The target is the carrier domain of a polyketide synthase-nonribosomal peptide synthetase from Aspergillus clavatus.

Target sequence: SSSADIYDIISDAFVTKLKTSLQVEGDRPIVDLTADTLGIDSLVAVDIRSWFIKELQVEIPVLKILSGATVGEMVTQAQELL

Starting nanobody, numbered sequentially rather than by an antibody scheme: AVQLQASGGGFVQPGGSLRLSCAASGFTVSTAIVGWFRQAPGKEREFVSYILGASGKAYYADSVKGRFTISRDNSKNTVYLQMNSLRAEDTATYYCAKPARIIGGEYPDGYDYWGQGTQVTVSS

Predicted complex (target, then binder):
Amino acid sequence: SSSADIYDIISDAFVTKLKTSLQVEGDRPIVDLTADTLGIDSLVAVDIRSWFIKELQVEIPVLKILSGATVGEMVTQAQELL
Amino acid sequence: AVQLQASGGGFVQPGGSLRLSCAASGFTVSTAIVGWFRQAPGKEREFVSYILGASGKAYYADSVKGRFTISRDNSKNTVYLQMNSLRAEDTATYYCAKPARIIGGEYPDGYDYWGQGTQVTVSS
């Protein structure tokens, strides 16, 4: 798979995780949104960090998740750490 | 329990078409990758296609690109493989599969739940 294919796989799964965790319904695009805009608090950020470790065996620190990175930027970082 | 059931195989002449179905239970097809693989006698399982859960974006092996289309019907919790312009080389048992984790992709080792196969035979 190409680098772009891996991004799509991770992005699709992370978007699914976030919509389930935050109870976001519908097809609203969230890839360009930040933690603040999505209402992600520190408890949810810990859950996201744990999810990346479980699913990809990479760590995105809680402070990075809360620091203003977009959903897509977090996916890019996870991919770089593979 | 996660289950997948592939169906719709059959006998068809070269140039013909078939549509395979993969009925899923125990998960929602819009939340996970579902892949199609095939295996001819004496060969290893070969990647055919996969579809992403949320976006529905589709990926294909080079050998089937332009001839096969993966799609899904969320109301029936079913993934489809439309196979057009069939060739003798497409003869195989076709399987659908789902990973336990998020990276399924093109490799069979990335998938954990496998359906029973459905036979596709393309011959004159």

Nothing was measured in the lab; every structure and every effect described here came from computational prediction.

The first design changed K to R at position 57, in CDR2, and predicted binding was reduced. The binder's K57 had formed a salt bridge with target D8. Arginine keeps the positive charge, yet the variant could not be placed reliably on the target, so charge alone may not be enough here. The starting nanobody remained the running best.

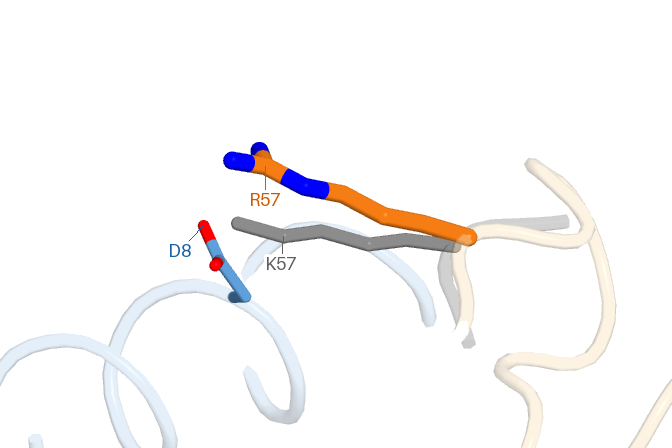
K to R at position 57 beside target D8, with the old side chain gray, the new one orange and the target blue. In every panel, a dashed line is a polar contact in that particular model; some don't hold up in repeat predictions, and the text doesn't count them.

Changing G to L at position 105, in CDR3, improved predicted binding. Glycine had only grazed target I9, whereas leucine packed against it, probably covering more of that hydrophobic side chain. Elsewhere, binder I33 lost its packing with I9, and binder L52 and Y59 lost contacts with target D8. This design became the running best.

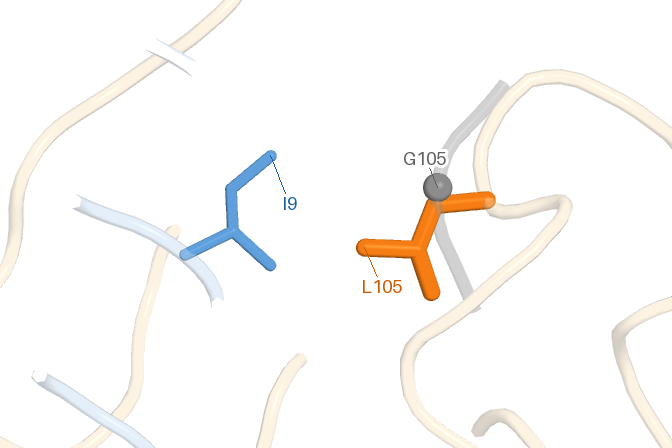
G to L at position 105 beside target I9, with the old binder laid onto the new pose.

With I to D at position 102, in CDR3, the design greatly underperformed in silico. The isoleucine had nestled among target I10, A13, W51, E55 and L56, while its backbone hydrogen-bonded to E55. The variant gave no dependable complex, plausibly because burying a carboxylate in this largely hydrophobic patch is costly.

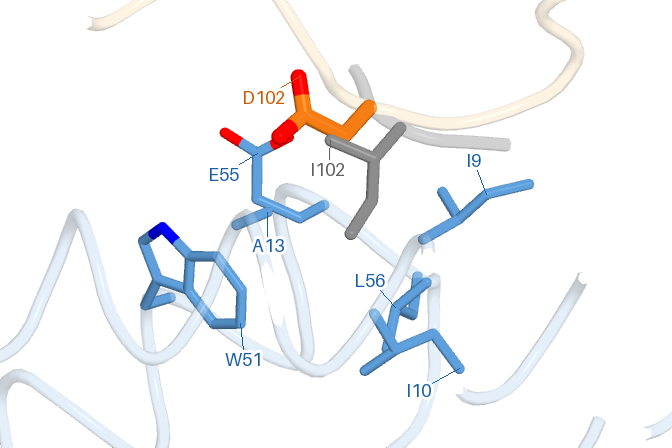
I to D at position 102, laid onto the earlier pose among target I10, A13, W51, E55 and L56.

The mutation E to R at position 106, in CDR3, was predicted to diminish binding. The glutamate had hydrogen-bonded to target S1, while arginine only brushed S1 and D5. Binder L52 and Y59 regained their contacts with target D8, but binder R101 and I102 lost packing against target E55, and I102 lost a backbone hydrogen bond to it. That looser hold on E55 may explain the result.

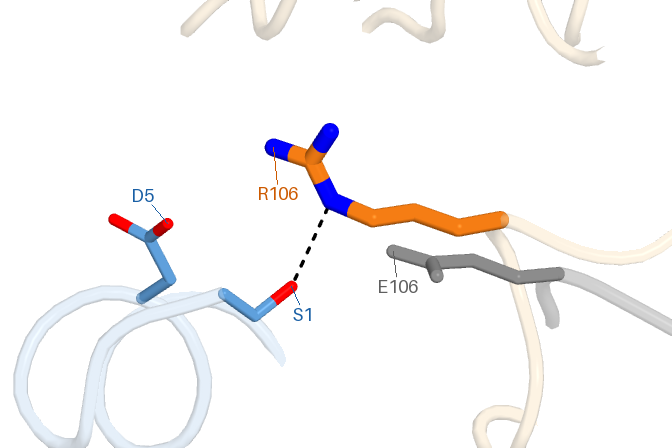
E to R at position 106, near target S1 and D5.

The next design combined A to G at position 54, in CDR2, with A to R at position 100, in CDR3, and outperformed the running best in silico. Position 54 kept its backbone hydrogen bond to target D12, and position 100 still only skimmed target K54 and E55. The neighboring binder residue R101 gained a hydrogen bond to the K54 backbone and packing against target Q57. Neither mutation can be credited alone, and both were carried forward.

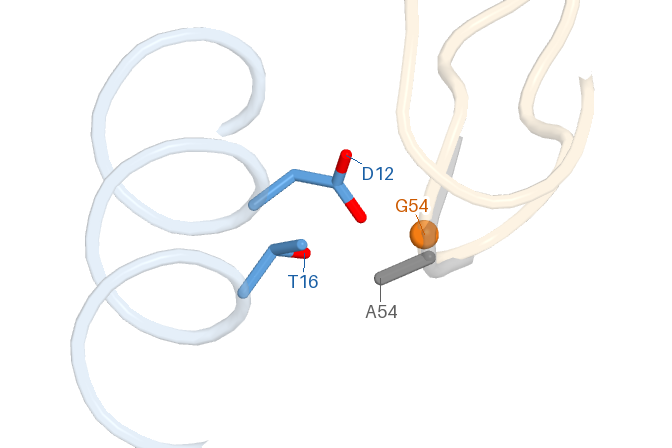
A to G at position 54, with target D12 and T16.

After L to H at position 105, predicted binding was sharply reduced. Histidine still lay against target I9, but binder R101 lost its new contacts, and binder I102 lost its backbone-to-backbone hydrogen bond with target E55. A flat, more polar ring may suit I9 less well and shift the rest of CDR3.

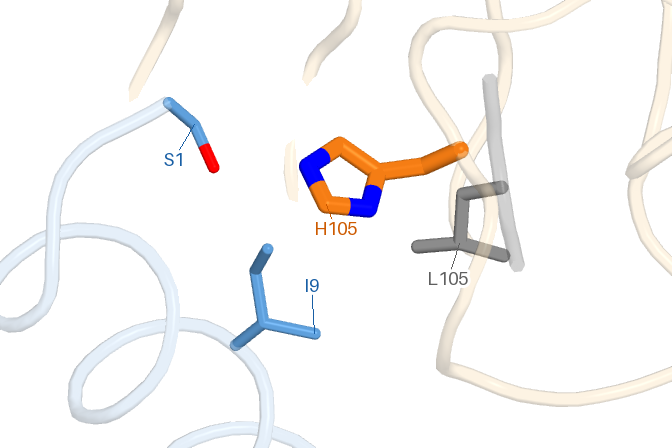
L to H at position 105, with target S1 and I9.

The design with G to D at position 54 underperformed in silico. Aspartate kept the backbone hydrogen bond to target D12 and added a salt bridge with target K19, and binder G53 gained a backbone hydrogen bond to D12. However, the new carboxylate sat close to that of D12, and binder R101 lost its hydrogen bond to target K54. The repulsion and the lost bond probably outweighed the gains.

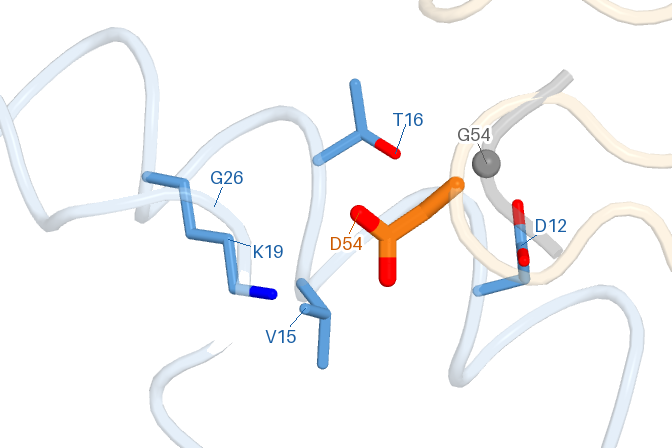
G to D at position 54, with target D12, T16 and K19.

Mutating R to L at position 101 reduced predicted binding. Leucine preserved the packing against target E55 and Q57 but could not replace arginine's hydrogen bond to the target's K54 backbone. Binder I102 also lost a backbone hydrogen bond to E55, although binder I103 gained contact with target L82. Packing alone seems insufficient at this polar spot.

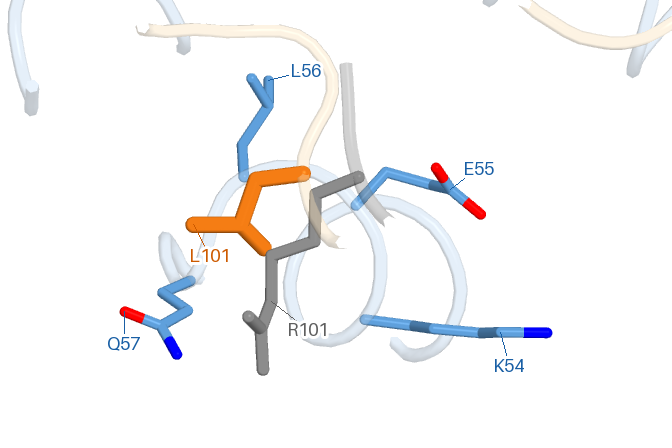
R to L at position 101, with target K54, E55, L56 and Q57.

Together, Y to N at position 59, in CDR2, and I to N at position 102 were predicted to diminish binding greatly. The tyrosine had rested on target D5 and I9, and the isoleucine had occupied the hydrophobic patch. With small polar side chains at both sites, no reliable binding mode emerged. Lost nonpolar contact is a likely cause, though the two effects cannot be separated.

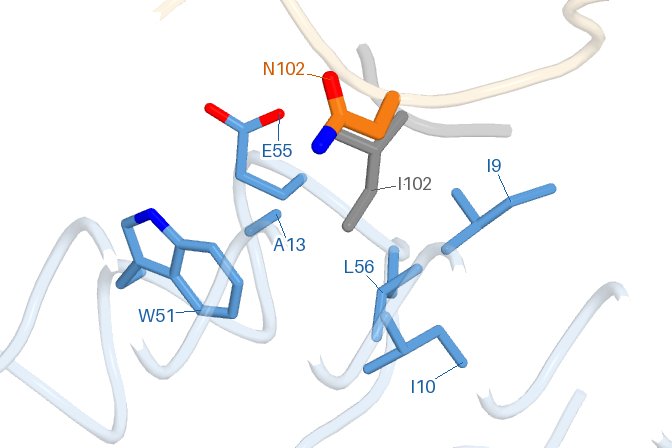
I to N at position 102, laid onto the earlier pose among target I10, A13, W51, E55 and L56.

I to D at position 102 was tried again, now alongside binder G54 and R100, and predicted binding was severely reduced. The isoleucine's packing and backbone bonds once more gave way to an uncertain placement. The intervening mutations evidently did not make a charge tolerable here.

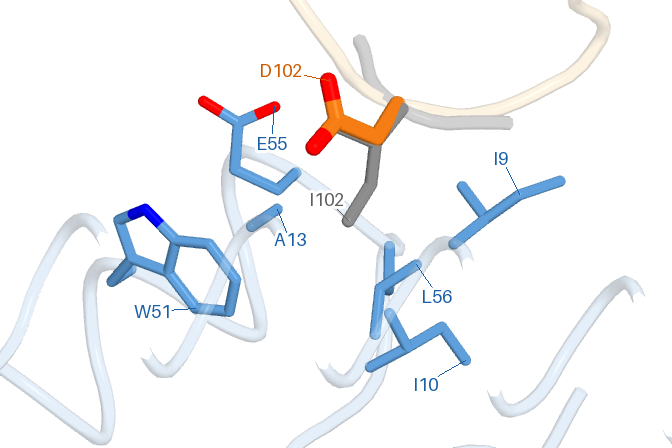
I to D at position 102, overlaid on the earlier pose with target I10, A13, W51, E55 and L56.

A design carrying I to Y at position 103, in CDR3, underperformed by a wide margin in silico. The isoleucine had made only glancing contact with target E55, L56 and Q57. Tyrosine packed against L56, and binder Y59 regained its hydrogen bond to target D8, but binder I102 lost its packing with target I10 and its backbone bonds to E55. The bulky ring may have unseated its neighbor.

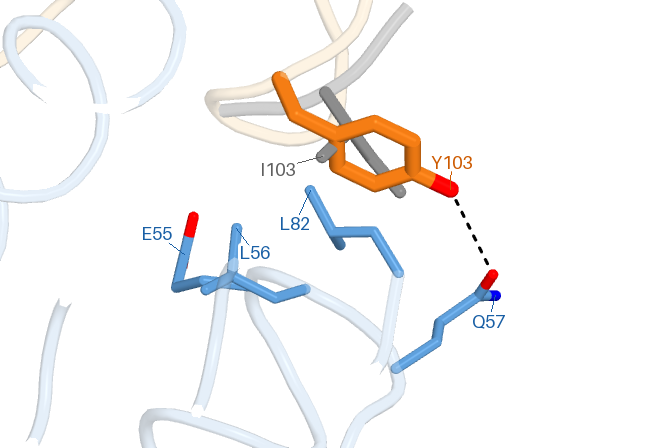
I to Y at position 103, with target E55, L56, Q57 and L82.

Pairing G to S at position 53, in CDR2, with I to V at position 102 reduced predicted binding. Serine formed hydrogen bonds to target D12 and T16, where glycine had scarcely reached D12. Valine kept the backbone bonds to target E55 and the packing with A13, E55 and L56, but fell short of target I10 and W51. The shallower fit may have cost more than the serine supplied, although neither mutation was tested alone.

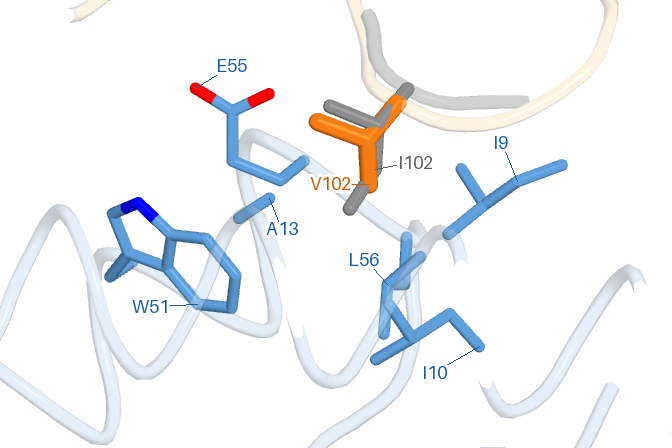
I to V at position 102, among target I10, A13, W51, E55 and L56.

The mutation R to K at position 100 was predicted to boost binding, and this design became the running best. Arginine had lightly touched target K54 and E55, and lysine lightly touched only K54. These contacts do not explain the gain.

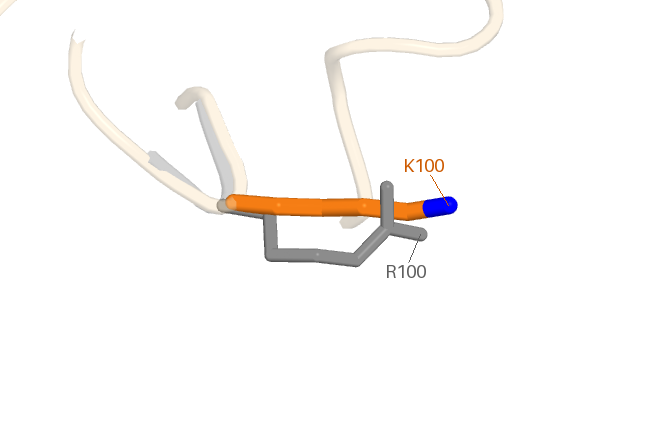
R to K at position 100, with no target residue close enough to be drawn.

With L to G at position 52, in CDR2, and I to W at position 102, predicted binding was greatly reduced. The leucine had packed against target I9 and D12, and the isoleucine against the patch around target W51. No trustworthy arrangement was found for the variant. Glycine removes a packing side chain and tryptophan may be too large for the patch, so either or both could be responsible.

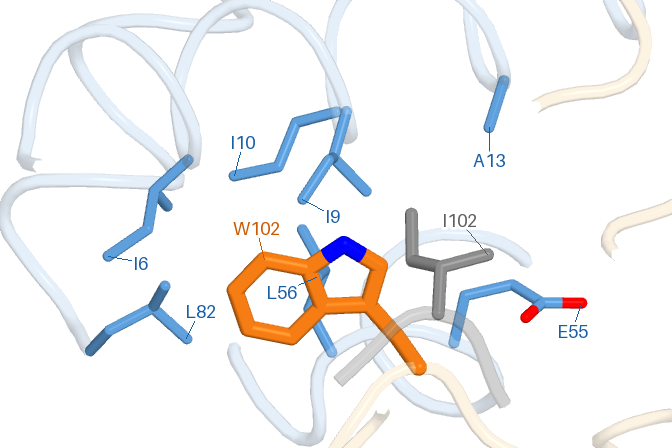
I to W at position 102, laid onto the earlier pose among target I9, I10, A13, E55 and L56.

Another design joined K to I at position 100 with E to H at position 106, and it strongly underperformed in silico. Position 100 traded a faint contact with target K54 for one with E55. Histidine hydrogen-bonded to target S1, which the glutamate only grazed in the running best, and binder Y59 lost its packing with target I9. Such modest changes do not account for so large a drop or show which mutation caused it.

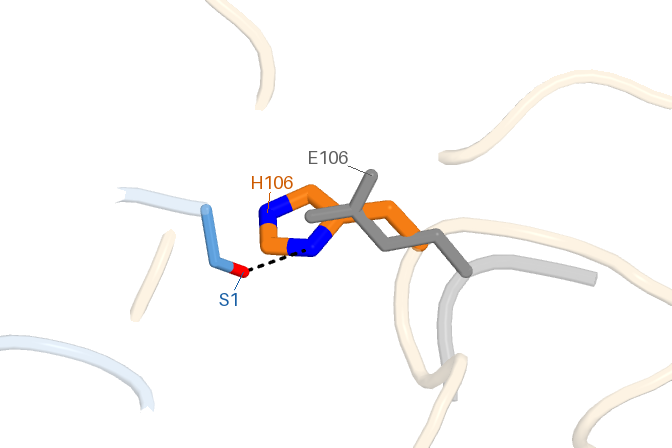
E to H at position 106, beside target S1.

Changing Y to R at position 50, in CDR2, was predicted to diminish binding. The tyrosine had packed against target I9, whereas arginine made only marginal contact with target S1 and I9. A flexible, charged side chain is probably a poorer cover for I9 than an aromatic ring.

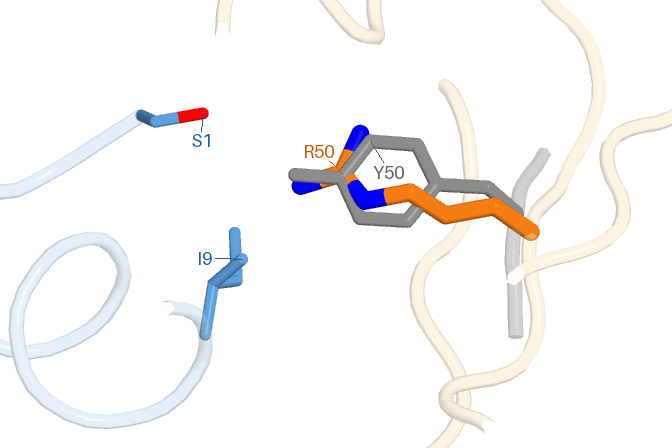
Y to R at position 50, with target S1 and I9.

The best design overall carried A to G at position 54, A to K at position 100 (by way of R) and G to L at position 105. It far outperformed the starting nanobody in silico, and its interface was predicted with confidence.

Final sequence: AVQLQASGGGFVQPGGSLRLSCAASGFTVSTAIVGWFRQAPGKEREFVSYILGGSGKAYYADSVKGRFTISRDNSKNTVYLQMNSLRAEDTATYYCAKPKRIIGLEYPDGYDYWGQGTQVTVSS

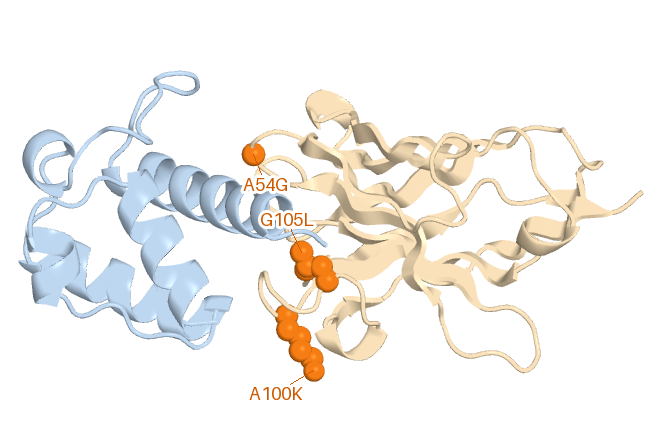
The whole final complex, with the target pale blue, the binder pale orange and the side chains that differ from the start shown as orange spheres.

The predictions favored a binder built around two hydrophobic contacts. In one, binder I102 sat among the target's helical residues I10, A13, W51, E55 and L56, with its backbone bonded to E55. Every design that replaced this isoleucine fared worse, though only aspartate was tested alone. In the other, binder Y50, L52, Y59 and L105 surrounded target I9 with aromatic and aliphatic side chains, and leucine was preferred to both glycine and histidine at position 105.

Polar contacts bordered this core. Binder G54 and S55 hydrogen-bonded to target D12, and binder K57, preferred to arginine, paired with target D8. Binder R101 lay along target E55 and Q57 and was preferred to leucine. Lysine at position 100 and glutamate at position 106 were also favored, despite making little direct contact.

The predictions argued against aspartate at position 102, a negative charge beside target D12, arginine in place of binder Y50 and a bulky ring at position 103. Above all, they favored keeping I102 seated, since designs that loosened its packing or backbone bonds underperformed even when they gained contacts elsewhere.